The target is the regulatory protein LuxR from Mesorhizobium, or a domain of it: MSTVVVADPRGVYLAGLEWVLQKAGHDVVAQCRRPVDVLAHVERHQPDMVIVGVDLADQQTSGLSSRLKAGNSALGIIFIVQPTGRLDVREIQTLDVDGLFLDGISHRFLIECVNAVAAGKKWIDNKIVQQLLMPGSQPQPMSRLTGRETEIADLVSRGLRNKTIAQRLHLSEGTVKMHLHHVYEKLHLGGRAELAWMTHGKAAERPGMGRTGLL

The starting binder is a nanobody (VHH), numbered sequentially along its chain: QVQLVETGGGLVQPGGSLRLSCTASGFTSGPSIENWVRQAPGKGLEWLSGIDESTGTTYYADSVKGRFTISRDNAKNTLYLQMNSLQPDDTAVYFCAKLVIEESVSDYGVEFETYWGQGTQVTVSS

The predicted pose of the binder on its target:
């Protein structure tokens, strides 16, 4: 359980965000509509975490994370960023945030980010990772995997560790590693993050989108 | 113990060149982006250049494109920044930084970690 300040210019979005957080056992102690007001709210309420909807191209939010961390280095900072063509994901290193979540229609997956940050971990939306590590790469078809390889690849794409996969599928961890080596070889992938990008990206693009935008 | 150590900073005349090095130790192989970032006096952090460790793909901020070149020696696990045509505005502390993607149990995201070197001073002055 964490105390949270939330900020976003969209009032209905803030209400939805508060509901999702409270249902997950977090306490929203303040809402604000303007990112420029976040510093004052954080100072007043002394939360464990702040969640801020930002436009990274906006000068008003420039350096916001650094200013927040300067006031409290233990403050958990999550930015919800807009999916725009002006996002320079190569600048993530300089944001000094603990969580980076790509804005979308559903808030339910934000709770995984919130829980990771509350546990002292750093978390980044898989779609952002896809831009960082494999821009323009086209994933190989998953249909060339065996049925077992497909099951294991799907569980990896959902973030499950090899031990958990082995338990679910009634396999040894070594057997899971062997299947993953075959998956990486068949798909010409370097490892787990690339596999997660390939399967997650295709699921997000299937209805009416086509594959060519990945270049 | 993971560690990033920068070397190669110093004083240089305008129009001159410097080569910065960053030696990484304690990191395992895996998806990462290695970066150069600078902080000029009284200013915030400015991302300059990045390289994807796995693909070798390089990226540059517009402000340094054409003057700075990022490269990597995989055998020495060392990141380089070749800086040419330096001007007084390039005076800053230069940081080596690494964003590492870690395994995660999450369905729609991955855990990551950021690492920073101590920084090395570059001063461009007559």
């Amino acid at each position: 359980m964490s105390t949270v300040v939330v900020a976003d210019p969209r009032g209905v979005y803030l209400a939805g965000l508060e509901w999702v957080l409270q249902k997950a056992g977090h306490d929203v102690v303040a809402q604000c509509r303007r990112p420029v007001d976040v510093l004052a709210h954080v100072e007043r309420h002394q939360p464990d975490m702040v969640i801020v909807g930002v436009d990274l191209a906006d000068q008003q939010t420039s350096g916001l994370s650094s200013r927040l961390k300067a006031g409290n280095s233990a403050l958990g900072i999550i930015f919800i960023v807009q999916p725009t063509g002006r996002l320079d994901v190569r600048e993530i290193q300089t944001l000094d945030v603990d969580g980076l979540f790509l804005d979308g229609i559903s808030h339910r997956f934000l709770i995984e980010c919130v829980n990771a940050v509350a546990a002292g971990k750093k978390w980044i939306d898989n779609k952002i990772v896809q831009q960082l590590l494999m821009p323009g790469s086209q994933p190989q078809p998953m249909s060339r995997l065996t049925g077992r390889e497909t099951e294991i690849a799907d569980l990896v794409s959902r973030g499950l560790r090899n031990k958990t996969i082995a338990q679910r599928l009634h396999l040894s961890e070594g057997t899971v590693k062997m299947h993953l080596h075959h998956v990486y070889e068949k798909l010409h992938l370097g490892g787990r993050a690339e596999l997660a990008w390939m399967t997650h990206g295709k699921a997000a693009e299937r209805p009416g989108m086509g594959r060519t935008g990945l270049l | 113990q993971v560690q990033l150590v920068e070397t190669g900073g110093g004083l240089v005349q305008p129009g001159g060149s410097l080569r910065l090095s960053c030696t990484a130790s304690g990191f395992t192989s895996g998806p990462s982006i290695e970066n150069w970032v600078r902080q000029a006096p009284g200013k915030g952090l400015e991302w300059l250049s990045g390289i994807d460790e796995s693909t070798g793909t390089t990226y540059y901020a517009d402000s340094v494109k054409g003057r700075f070149t990022i490269s990597r020696d995989n055998a020495k696990n060392t990141l380089y920044l070749q800086m040419n045509s330096l001007q007084p505005d390039d005076t800053a502390v230069y940081f080596c930084a690494k964003l590492v993607i870690e395994e995660s149990v999450s369905d729609y995201g991955v855990e990551f970690e950021t690492y920073w070197g101590q920084g090395t001073q570059v001063t461009v002055s007559s």

The site combines helices with a short strand. Nanobody CDR3 pairs with that strand through backbone hydrogen bonds to target K122, I124 and neighbouring N126. Framework and CDR residues cover a helical patch at target R90, I92, Q93 and T94, and further contacts reach target V129 and L133. All structures and changes in binding described here come from computation, not experiment. Each design is compared with the baseline, the best variant up to that point.

D107S, in CDR3, leaves predicted binding about the same. The aspartate only grazes target E112, whereas the serine variant makes a backbone hydrogen bond to target N126, and binder I101 gains contact with target L133. These additions bring no evident advantage, and D107 stays.

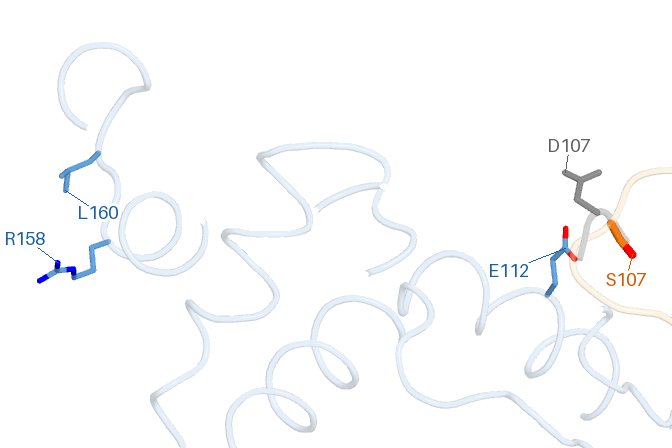
D107S is shown with target E112, R158 and L160, with the old side chain in gray, the new one in orange and target residues in blue. In every panel, a dashed line is a polar contact in that particular model; the text counts only contacts that most of the models share.

In CDR1, I33L is also predicted to make little difference. Isoleucine lightly brushes target Q93 and L132, while leucine settles against L132 in a shifted pose. Either hydrophobic shape seems acceptable, and the baseline is unchanged.

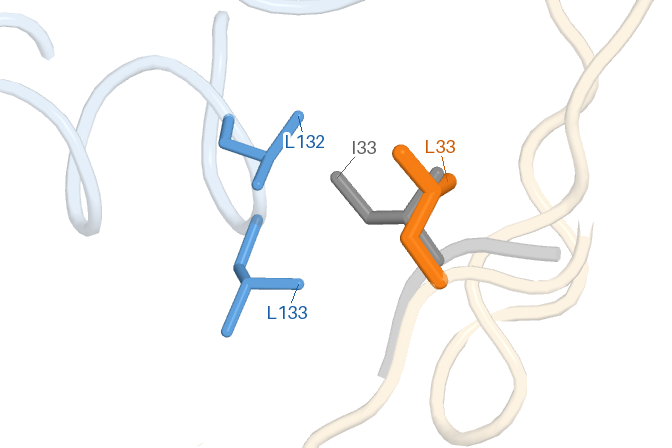
I33L is shown beside target L132 and L133.

The CDR3 mutant L99H is predicted to bind more weakly. Leucine rests against target I92 and makes a backbone hydrogen bond to target Q93. The histidine variant cannot be placed reliably, so its contacts are unknown, but a polar ring is plausibly a poorer partner for an aliphatic surface. L99 is retained.

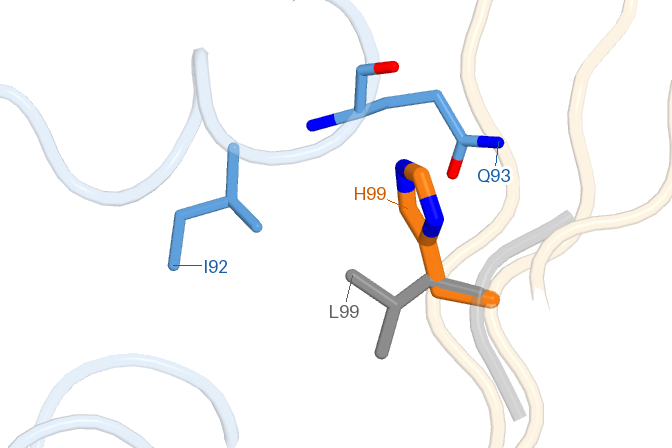
L99H is laid onto the earlier pose, next to target I92 and Q93.

T55I, in CDR2, has no clear effect on predicted binding and is set aside. Threonine has no consistent target contact, and isoleucine just reaches target L133 and H182. The pose moves and binder Y59 gains a hydrogen bond to the backbone of target L132, apparently without net benefit.

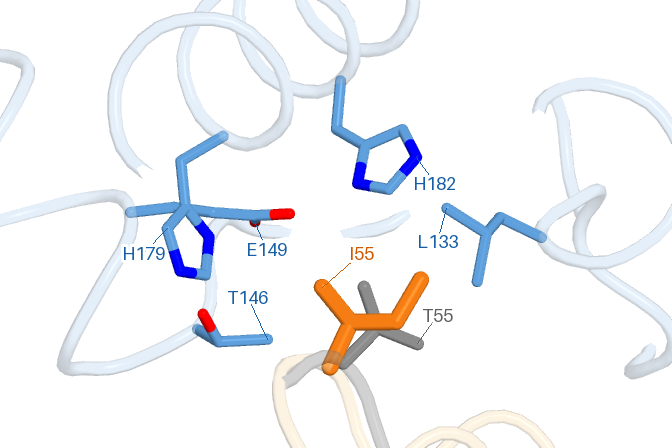
T55I is shown with target residues including L133 and H182, with the old binder laid onto the new pose.

D52N, also in CDR2, gives a predicted gain and becomes the baseline. Aspartate skims target L133, and asparagine skims both L132 and L133. So small a change in contact explains little, although a neutral amide may be easier to accommodate beside two leucines than a charged carboxylate.

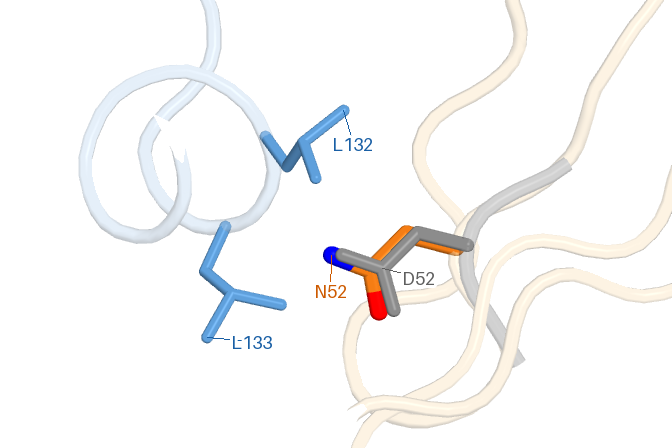
D52N is shown near target L132 and L133.

With V110A in CDR3, the nanobody is expected to be a stronger binder. Both residues make the same backbone-to-backbone hydrogen bond with target I124, and binder S106 gains a backbone hydrogen bond to target N126. Removing the branched side chain may let the loop sit more comfortably along the target. The mutation is carried forward.

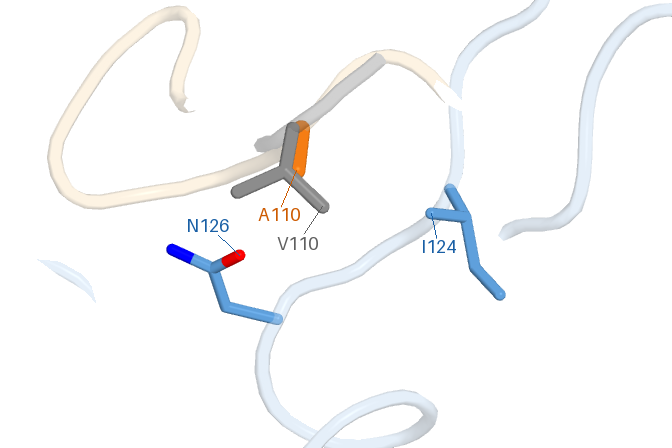
V110A is shown with target I124 and N126, with the old binder superposed on the new pose.

A97T, at the base of CDR3, is predicted to bind about as well as the baseline. Alanine's contact with target Q93 disappears, while binder E113 gains a salt bridge with target K122. The two changes may offset each other, and alanine is kept.

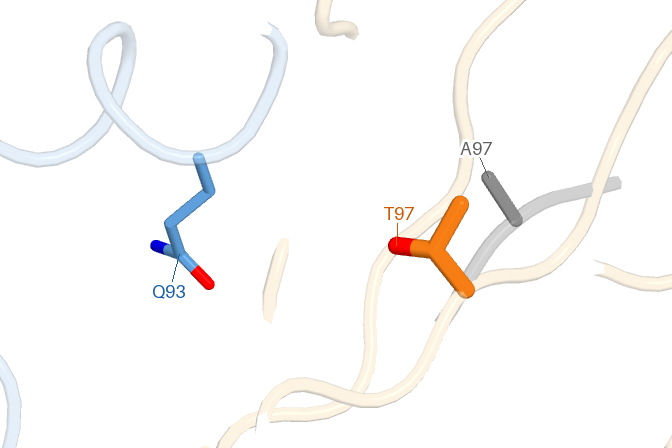
A97T is shown with target Q93.

The design carrying E111F in CDR3 is predicted to bind more tightly. Glutamate and phenylalanine both lie against target K121. The salt bridge that glutamate makes in the starting design is not seen in the current baseline, so there may be little charge pairing to lose, and an aromatic ring could cover the lysine's hydrocarbon stem better. F111 joins the baseline.

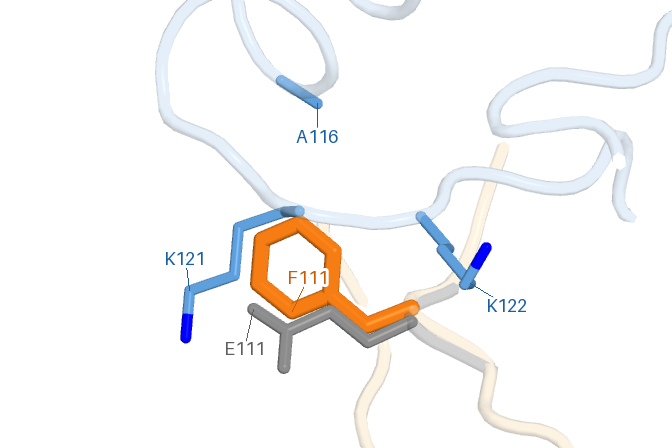
E111F is shown among target A116, K121 and K122.

N35E, in CDR1, brings a predicted loss. Like asparagine, glutamate touches and hydrogen-bonds to target Q93, and it also reaches target V89, but binder V37 loses contact with target T94. The longer, charged side chain may be costly to bury and may disturb nearby packing. N35 remains.

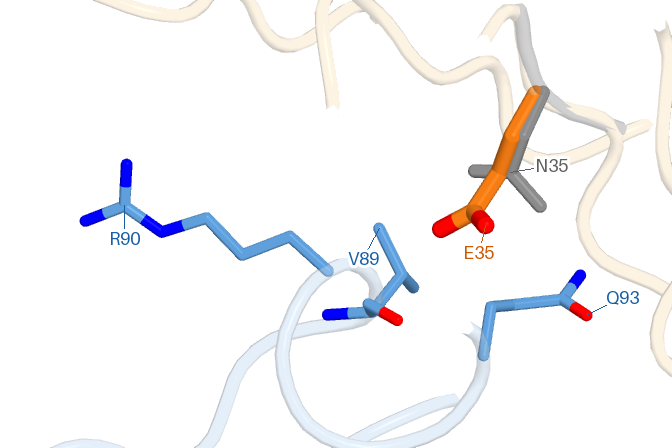
N35E is shown with target V89, R90 and Q93, with the old binder laid onto the new pose.

Three CDR3 mutations made together, S104I, A110R and F111Y, yield a predicted gain, and all are carried forward. Binder position 104 has no stable target contact before or after, position 110 keeps its backbone pairing with target I124, and tyrosine lies on target K121 as phenylalanine does. These contacts do not account for the result, and no single mutation can be credited.

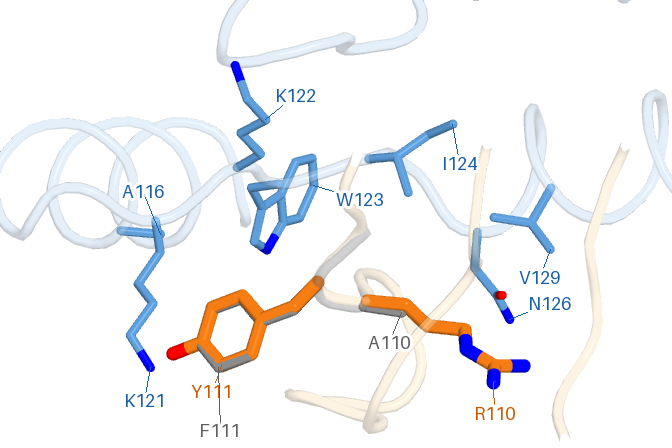
A110R and F111Y are shown with target residues including K121, W123, I124 and N126.

S106T, in CDR3, is expected to make a much weaker binder and is not kept. Serine hydrogen-bonds to target E112, whereas threonine finds no lasting partner. The pose shifts, and binder V37, V105 and W116 lose their respective contacts with target T94, E112 and Q93. The extra methyl group may be incompatible with the loop's bound shape, with effects that spread to the framework.

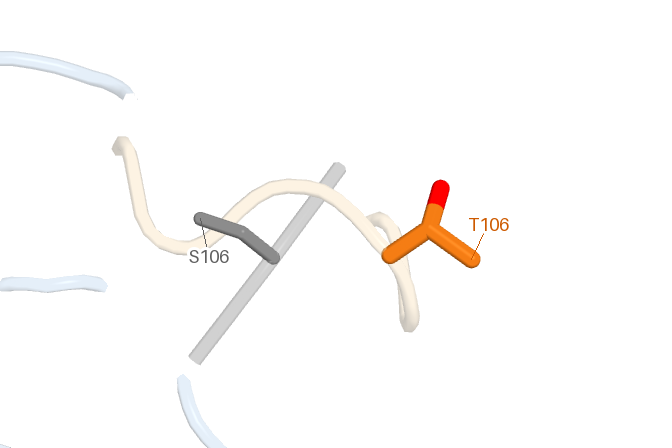
S106T is shown with the old binder laid onto the new pose and no target residue close enough to draw.

Predicted binding is essentially unchanged by E53D in CDR2. Neither acidic residue engages the target consistently, which probably explains why shortening the side chain matters so little. The baseline keeps E53.

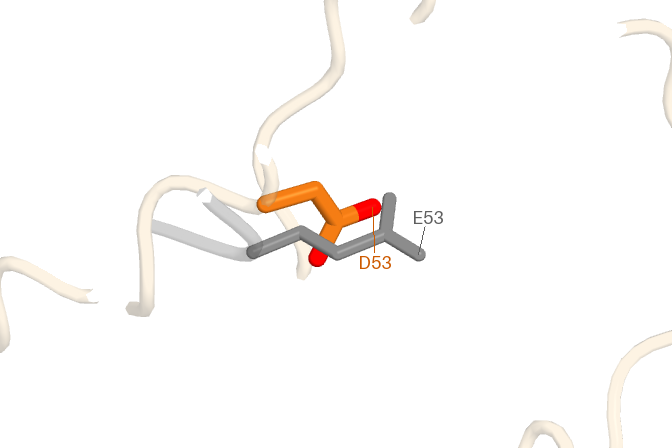
E53D is shown with no target residue near enough to include.

A97E, in CDR3, causes a large predicted loss. Alanine sits against target Q93, but glutamate hardly meets it. Binder I33, V37 and L99 lose their packing against target V89, T94 and I92, respectively, although binder Y59 gains contact with target P135. Since threonine is tolerated here, the likely problem is glutamate's length or charge in a confined space. A97 stays.

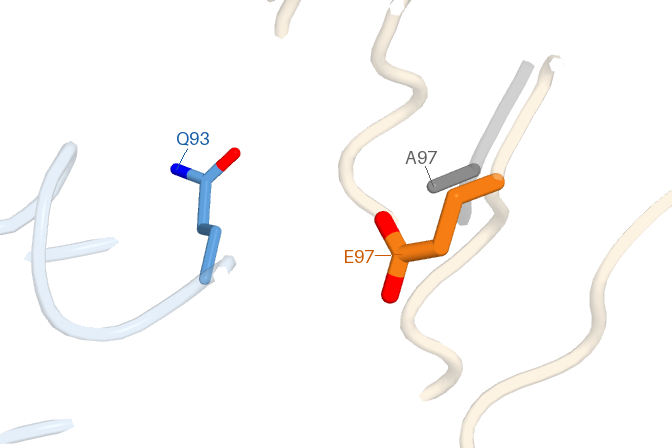
A97E is shown beside target Q93.

R110V, which restores the starting residue at this CDR3 position, is predicted to weaken binding and is not adopted. The backbone bond with target I124 persists. Binder I33 and Y59 leave target V89, while binder W47 and Y59 gain contacts with target R90 and binder Y111 with target A116. Valine thus trails both small alanine and long arginine, suggesting that branching next to the backbone matters more than size.

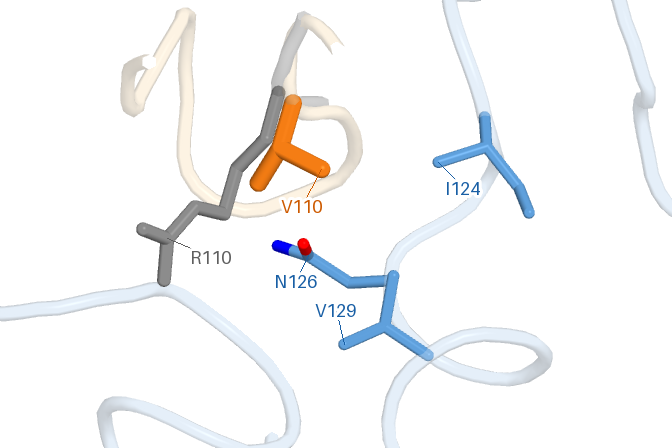
R110V is shown with target I124, N126 and V129, with the old binder superposed on the new pose.

The best design of the series carries D52N, S104I, V110R and E111Y relative to the start. Its interface is modelled with confidence, and it is predicted to bind far more tightly than the starting nanobody.

Its sequence is: QVQLVETGGGLVQPGGSLRLSCTASGFTSGPSIENWVRQAPGKGLEWLSGINESTGTTYYADSVKGRFTISRDNAKNTLYLQMNSLQPDDTAVYFCAKLVIEEIVSDYGRYFETYWGQGTQVTVSS

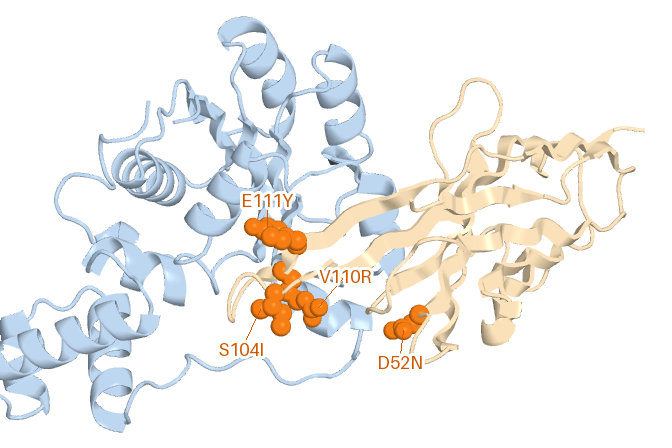
The final complex is shown with the target in pale blue, the binder in pale orange and the side chains that differ from the start as orange spheres.

Against this target, the predictions favor a CDR3 whose backbone at Y108, R110 and F112 pairs with target N126, I124 and K122. Along that loop they favor serine at 106 for its hydrogen bond to target E112, alanine or arginine at 110, and an aromatic ring at 111 against target K121. On the helical patch around target Q93, they favor asparagine at binder position 35, a small uncharged residue at 97 and leucine at 99. Near target L132 and L133, asparagine is preferred to aspartate at binder position 52.

The binder residues to avoid are glutamate at 35 or 97, histidine at 99, threonine at 106 and valine at 110, with the largest predicted losses at 97 and 106. Framework packing also appears worth preserving, since every design seen to lose the contact between binder V37 and target T94 is predicted to bind more weakly.